# Fitting a helical minibinder to an HPr phosphocarrier protein

An exposed hydrophobic patch poses an awkward chemical problem. A binder has to cover it, yet every polar group buried along the way loses its water and needs a new partner. The site here, on an HPr family phosphocarrier protein from Eubacteriales, mixes leucine, isoleucine and phenylalanine with small glycines and polar helix and loop residues.

Target sequence: METATILLDNGDKVNRFVTAMSKYRCPIHLTTKRYKVDAKSLIGIFGMDLTKPLTVEIGTPNHQVEREQIDAVLQDLEEFAVSAAL

Starting binder, 64 residues: MRELIRFLRERFGESPELIRRFFREFRELYLRRFGGDSPEKEEEFLRKIYLKIRRRFEEMEAAQ

The two are predicted to dock like this:
Amino acid sequence: METATILLDNGDKVNRFVTAMSKYRCPIHLTTKRYKVDAKSLIGIFGMDLTKPLTVEIGTPNHQVEREQIDAVLQDLEEFAVSAAL
Amino acid sequence: MRELIRFLRERFGESPELIRRFFREFRELYLRRFGGDSPEKEEEFLRKIYLKIRRRFEEMEAAQ
């Protein structure tokens, strides 16, 4: 299971994020200290605090994801990165 | 329903695709949970989701 930190602070970012994550069949979750939601679920995502950084979890303890898919997801996540928004 | 759409636009800007995806996902969740067509139950479910989302944003604003 791999993780990354992102910020989804407007509706266009949320839309693009869900679209990008929906390309993958592997499990992807967004987590905070209090909540965990499916990264492919708009309703779940809107229930989270979107003004703060979120943790993306790629895979689960029971579902390992191939390195190639992990790298592809991480590449797609770069545009949502908190500190690397270059 | 109009209240939810206005709320989303105010918080996340104008994104017609986002709004369409929200209602598509909502409809799928409604049918899966209740298994039928009941406009009253559908409206009640939508209101519950709206109130949950609104509460989340209120919590976010209070943490500012």

All structures and binding effects described here are predictions from computer-modelled interfaces, with nothing measured. At the start, the binder's three helices gathered around the target's Leu42, Ile43 and Phe46, with polar contacts nearby. In each round, a script edited the current lead, meaning the best design up to that point, and the variant was compared with it.

Round 1. The predicted consequence of M60L was preserved binding. Met60, in the binder's third helix, had rested against the target's loop residues Asp49 and Leu50. Leucine kept Leu50 and touched Asp9 in place of Asp49, suggesting that this spot did not depend on methionine's flexibility or its sulfur. The tie left the starting design as the current lead.

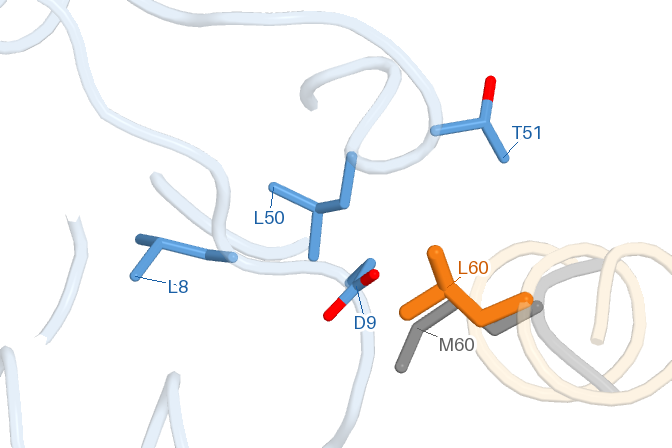
M60L near target Leu8, Asp9, Leu50 and Thr51, with the old side chain in gray, the new one in orange and target residues in blue. Only one of the repeated predictions is pictured each time, with dashes for its possible hydrogen bonds; the text follows the consensus of the predictions, so the two can differ.

Round 2. The variant with R21V and M60K was predicted to bind less tightly than the current lead and was dropped. Arg21, in the binder's second helix, had hydrogen-bonded to the target's Asn15 and Thr19. Valine cannot make such side-chain bonds, and lysine would bring a charge near the target's Leu50. No reliable pose emerged, and either edit could have been responsible.

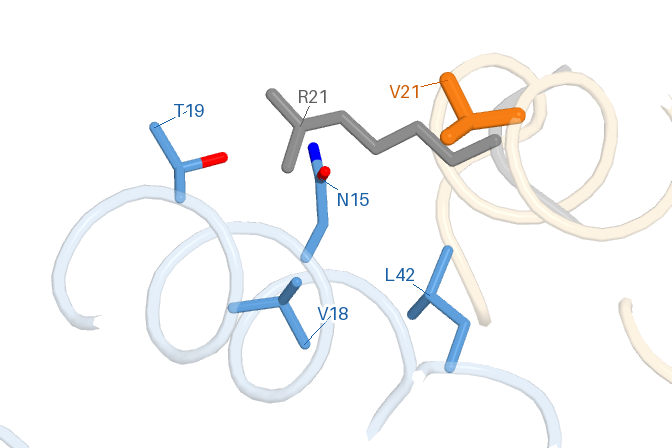
R21V overlaid on the earlier pose, beside target Asn15, Val18, Thr19 and Leu42.

Round 3. Carrying M60I, the modelled complex appeared about as stable as the current lead, which stayed in place. Isoleucine lost methionine's contact with the target's Asp49, kept Leu50, and reached Asp9 and Thr51. Leu50 was the common partner of methionine, leucine and isoleucine, so a medium-sized nonpolar side chain seemed sufficient here.

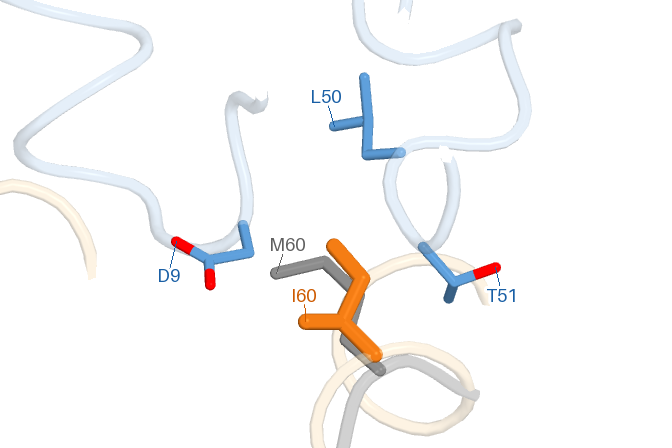
M60I with target Asp9, Leu50 and Thr51.

Round 4. When I53A and R56E were introduced into the binder's third helix, predicted binding declined, and both were discarded. Ile53 had leaned on the target's Phe46, while Arg56 had hydrogen-bonded to Tyr35 and lain against Gly47. Alanine offers less nonpolar surface, and glutamate reverses a charge near the target's Asp49. Both are plausible costs, but they were not separated, and the variant's placement was uncertain.

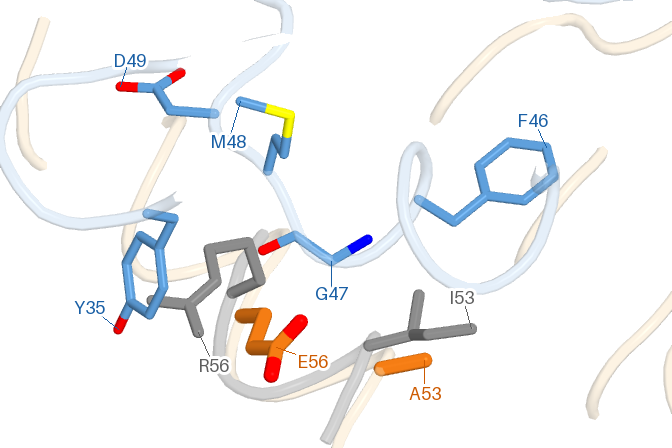
I53A and R56E overlaid on the earlier pose, near target Tyr35, Phe46, Gly47 and Asp49.

Round 5. The computed effect of F12L was roughly unchanged binding, so the current lead stood. Phe12, at the end of the binder's first helix, had touched the target's Gly11, Phe46 and Leu50. Leucine packed only against Phe46 but retained the backbone-to-backbone hydrogen bond with Gly11. An aromatic ring was apparently optional.

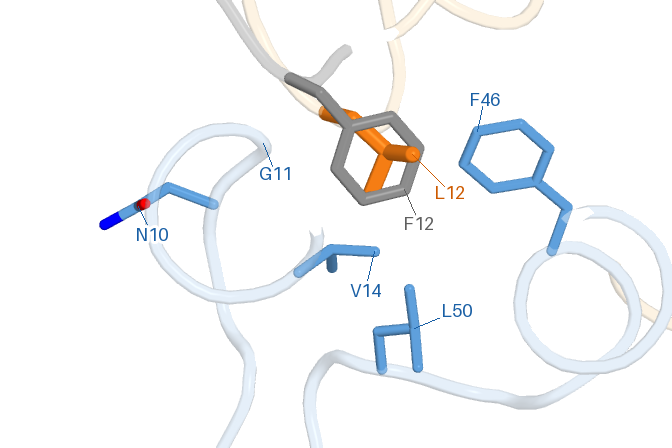
F12L among target Asn10, Gly11, Val14, Phe46 and Leu50.

Round 6. Taken alone, the L18V variant may well bind as tightly as the current lead, according to the prediction. Leu18, in the binder's second helix, had contacted the target's Gly11, Asn15, Leu42 and Phe46; the shorter valine met only the target's Val18, and the pose shifted. Binder Arg21 gained a salt bridge to target Asp38, and binder Leu29 reached Ile43, while binder Phe12 lost Phe46 and binder Glu25 lost its bonds to the target backbone. Gains and losses may have cancelled, and the edit was not kept.

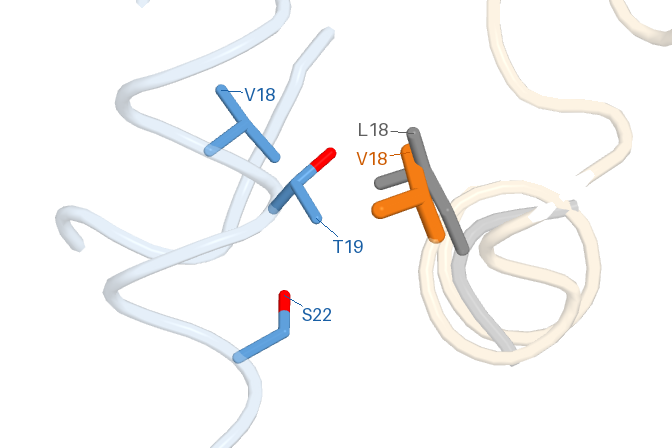
L18V with target Val18, Thr19 and Ser22.

Round 7. With F12Y and E25V, the computed complex appeared less stable than the current lead, and the pair was set aside. Tyrosine added a hydroxyl to a ring that had sat among nonpolar neighbours. Valine removed the carboxylate of Glu25, in the binder's second helix, which had hydrogen-bonded to the target's Ser41 and to the backbone of Leu42 and Ile43. The model found no convincing arrangement, and this round alone could not apportion the loss.

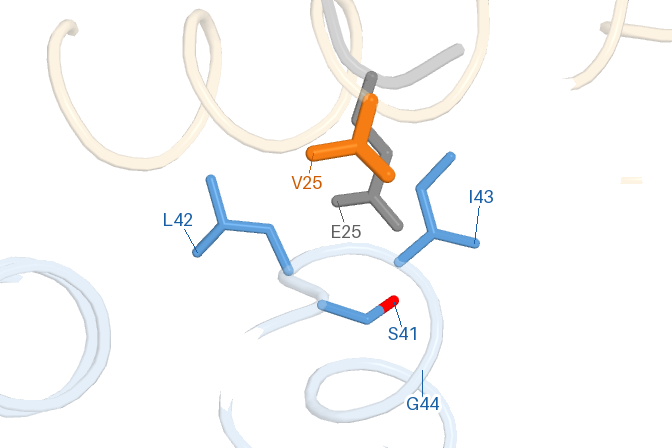
E25V overlaid on the earlier pose, facing target Ser41, Leu42, Ile43 and Gly44.

Round 8. When E25V went in by itself, predicted binding declined, so glutamate stayed. The target's Leu42 and Ile43 begin a helix, where backbone NH groups lack their usual partners, and a carboxylate is well suited to capping them. Valine offers no side-chain acceptor, which may explain why it yielded no trustworthy pose. This edit was enough to account for the direction of round 7, leaving the effect of F12Y unknown.

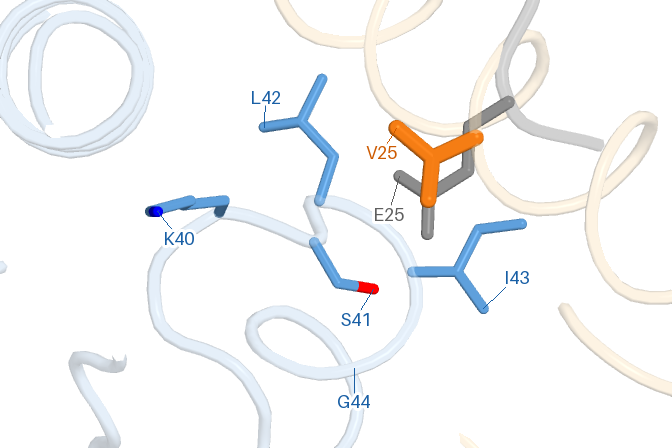
E25V overlaid on the earlier pose, near target Lys40 through Gly44.

Round 9. The expected result of F12I was preserved binding, and the current lead was retained. Isoleucine gave up phenylalanine's contacts with the target's Gly11 and Leu50, including the backbone hydrogen bond, but held Phe46 and touched Asn15. Binder Phe22 also reached target Leu42. As with leucine, covering Phe46 seemed to be the constant feature of this position.

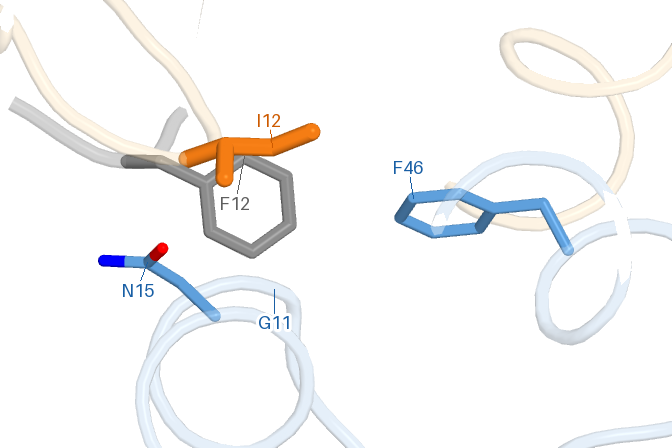
F12I with target Gly11, Asn15 and Phe46.

Round 10. On its own, R56F was predicted to bind less tightly than the current lead and was not adopted. Binder Arg56 had combined packing against the target's Tyr35 and Gly47 with a hydrogen bond to Tyr35. Phenylalanine can pack, but it is rigid and has no side-chain donor. The bound geometry was unresolved, so the need for a long, polar side chain is an inference.

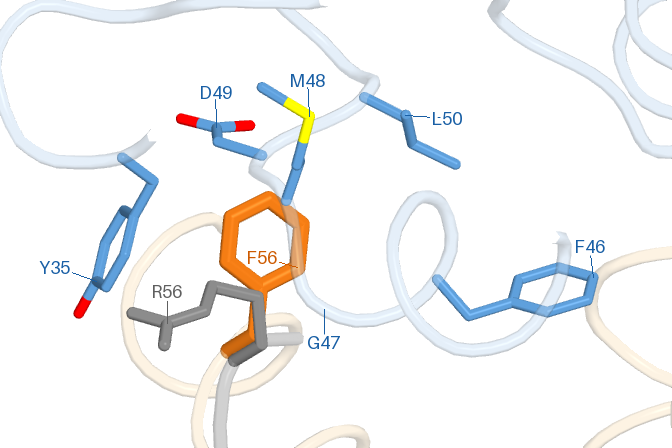
R56F overlaid on the earlier pose, beside target Tyr35 and Phe46 through Leu50.

Round 11. Carrying F22I and E25L, the predicted complex appeared less stable than the current lead, and neither edit went forward. Phe22, in the binder's second helix, had covered the target's Ile43 and Phe46, and isoleucine is smaller. Leucine is close to glutamate in size but cannot replace its hydrogen bonds. With no dependable pose and Glu25 removed at the same time, little could be concluded about Phe22.

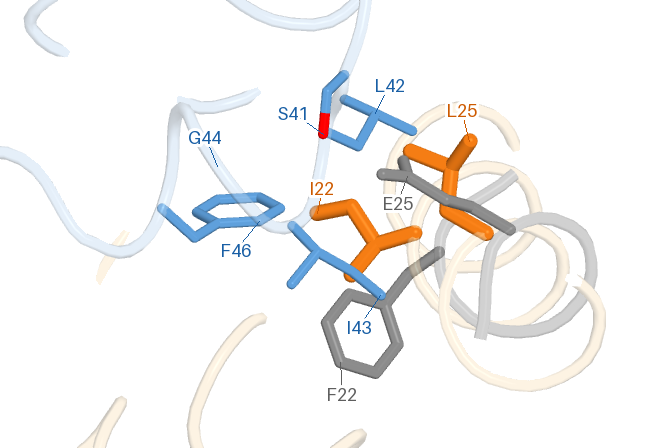
F22I and E25L overlaid on the earlier pose, near target Ser41, Leu42, Ile43 and Phe46.

Round 12. With E25R in the current lead, computed binding declined, and the edit was rejected. Arginine is positive and donates hydrogen bonds, whereas the target's helix start at Leu42 and Ile43 should prefer a negative acceptor. The variant could not be placed with confidence, but the outcome suggested that polarity alone was not enough.

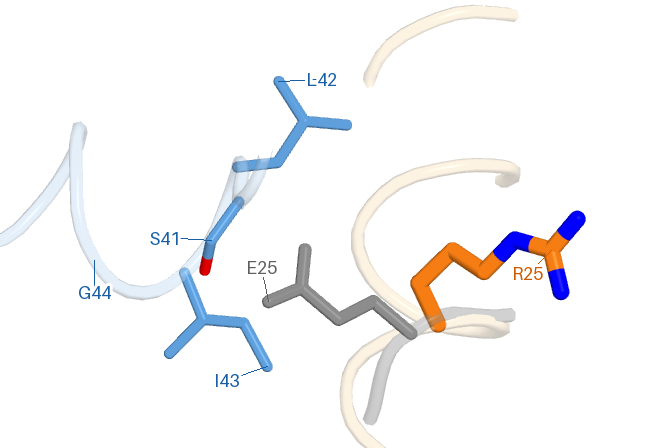
E25R overlaid on the earlier pose, facing target Ser41 through Gly44.

Round 13. The predicted consequence of L18F was little change in binding, so leucine remained. The ring kept leucine's contacts with the target's Asn15 and Leu42 but lost Gly11 and Phe46. Both a smaller and a larger hydrophobic residue had now tied at this binder position, which argued against a tightly shaped pocket.

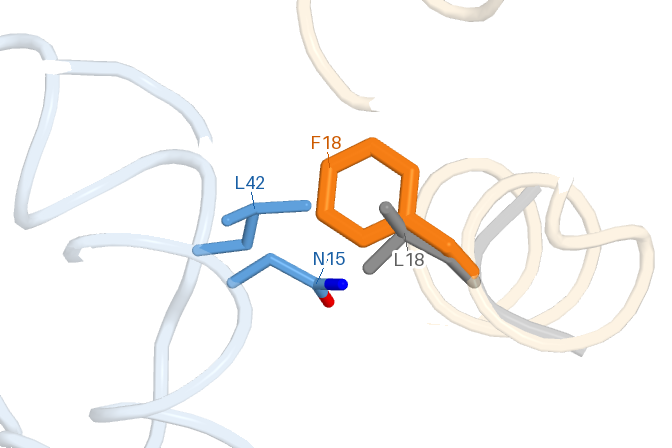
L18F against target Asn15 and Leu42.

Round 14. The E25T variant was expected to bind less tightly than the current lead and was passed over. Threonine can accept a hydrogen bond, but it is short and uncharged, probably a poor substitute for a carboxylate reaching the target's Ser41 and the adjoining backbone. Its pose was uncertain, as with every other replacement for binder Glu25.

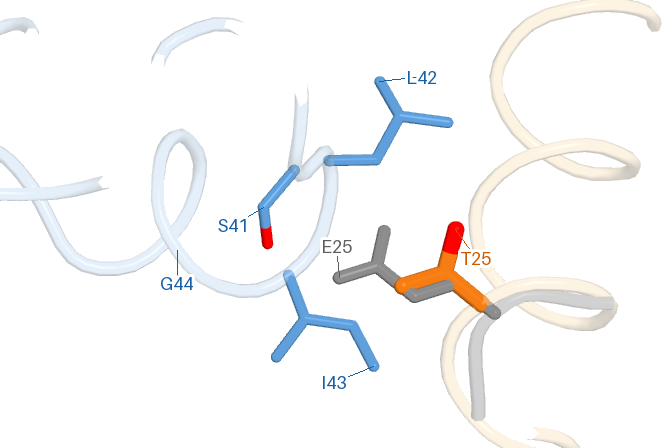
E25T overlaid on the earlier pose, near target Ser41 through Gly44.

Round 15. Carrying R21Q, the modelled complex appeared more stable, and this variant became the current lead. Arginine's hydrogen bonds to the target's Asn15 and Thr19 gave way to one from glutamine to the backbone of Lys40. Elsewhere, binder Leu29 settled against target Ile43, and binder Arg56 against Phe46. A shorter, neutral amide may suit the neighbourhood of a lysine better, although the added packing could also explain the gain.

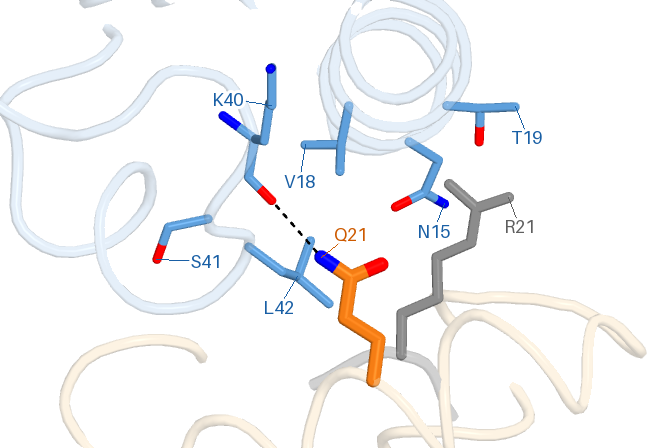
R21Q among target Asn15, Thr19, Lys40, Ser41 and Leu42.

Round 16. When I53V was introduced, predicted binding held steady, and the R21Q design remained the current lead. Valine is isoleucine minus a methyl group, and it touched the target's Phe46 just as isoleucine had. In this setting the extra carbon seemed to make little difference.

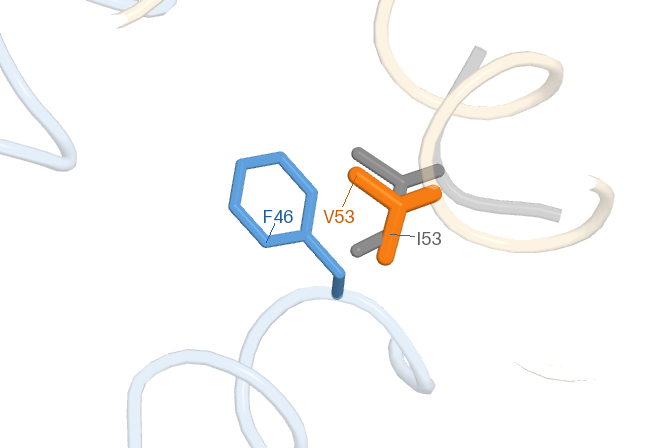
I53V beside target Phe46.

Round 17. The computed consequence of R56M and M60F was greatly weakened binding, and both were abandoned. In the current lead, binder Arg56 hydrogen-bonded to the target backbone at Phe46, Gly47 and Met48, while binder Met60 lay against Asp9, Asn10 and Leu50. Methionine cannot donate to those carbonyls, which fits the result for R56F, but a stiff ring at position 60 might also have crowded the loops. No credible pose was available to help distinguish the two.

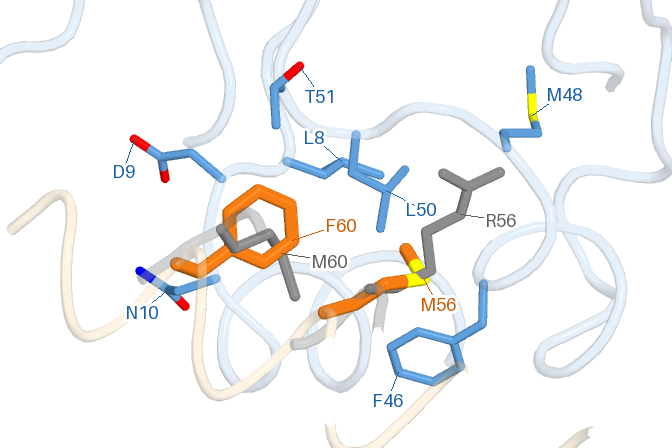
R56M and M60F near target Asp9, Asn10, Phe46, Met48 and Leu50.

Round 18. The variant with F12I and E14M was predicted to bind far more tightly and became the current lead. Binder Glu14, in the loop after the first helix, had made no steady target contact, whereas methionine lay across the target's Leu42 and Phe46. Ile12 kept Phe46 but gave up phenylalanine's packing on Asn15 and Leu42, and the backbones of binder Ile12 and Gly13 hydrogen-bonded to Asn15. Binder Leu18 and Gln21 also reached Leu42, while Arg56 lost its bonds to Phe46 and Met48. Better coverage of the hydrophobic patch is a reasonable explanation. F12I had been neutral on an earlier lead, but E14M was never tried alone, so the credit belongs to the pair.

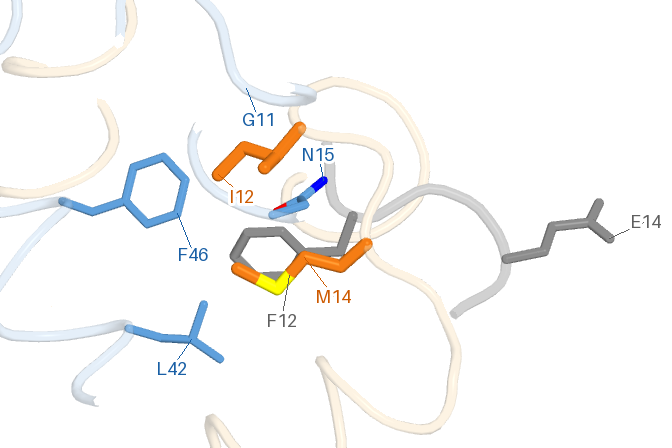
F12I and E14M with target Gly11, Asn15, Leu42 and Phe46.

Round 19. With I53V added to this lead, the predicted complex appeared more stable, and the edit was kept. Valine touched the target's Phe46 as isoleucine had, so its own contacts did not explain the gain. Around it, binder Ile49 reached Ile43, Phe57 reached Phe46, and Arg56 regained its bond to the Met48 backbone. Binder Met14 lost Phe46, and binder Lys52 and Arg56 stopped packing on Gly47. The smaller side chain may have let the third helix settle differently. Since the same edit tied in round 16, its value seemed to depend on the surrounding sequence.

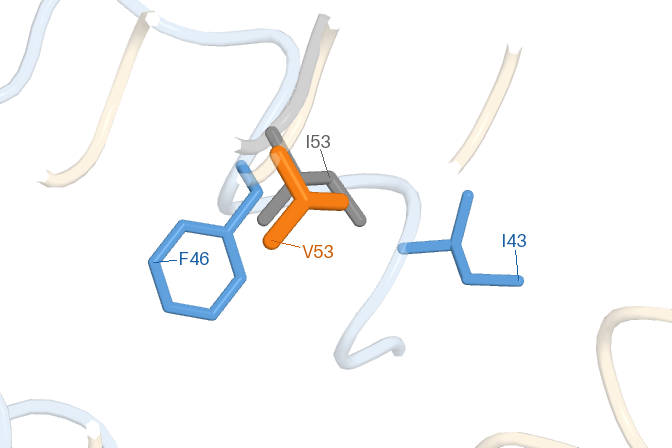
I53V with target Ile43 and Phe46.

The best design overall carried F12I, E14M, R21Q and I53V. It had a confidently modelled interface and was predicted to bind far better than the starting binder.

Final sequence: MRELIRFLRERIGMSPELIRQFFREFRELYLRRFGGDSPEKEEEFLRKIYLKVRRRFEEMEAAQ

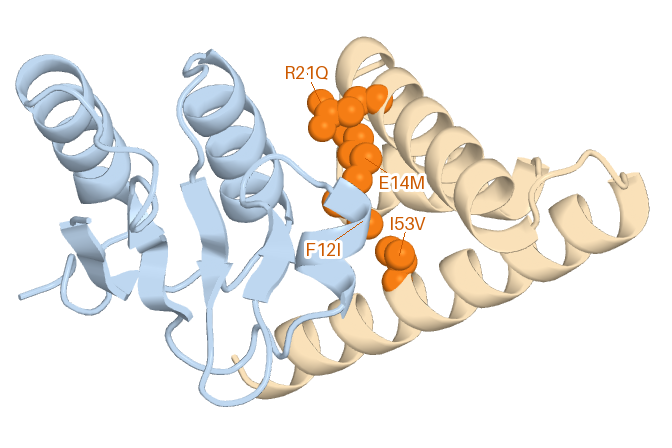
The whole final complex, with the target in pale blue, the binder in pale orange and side chains that differ from the start as orange spheres.

For this target, the predictions favor broad nonpolar coverage of Leu42, Ile43 and Phe46. In the final model, binder Met14, Leu18 and Phe22 covered Leu42; Phe22, Leu29 and Ile49 covered Ile43; and Ile12, Val53 and Phe57 covered Phe46. Binder positions 12 and 18 tolerated several hydrophobic shapes, and position 60 accepted methionine, leucine or isoleucine against the target's Leu50. The preferred combination paired isoleucine at 12 with methionine at 14, and valine at 53 helped once those were present.

The polar positions looked more selective. The predictions favor glutamate at binder position 25 to meet the target's Ser41 and the helix start beside it, arginine at 56 to donate to the backbone around Gly47 and Met48, and glutamine at 21 to reach the Lys40 backbone. They argue against making position 25 nonpolar, short or positive, and against trading Arg56 for a hydrophobic residue. Alanine at 53 and lysine or phenylalanine at 60 appeared only in pairs that fared worse, so they call for caution, though their separate effects remain unknown.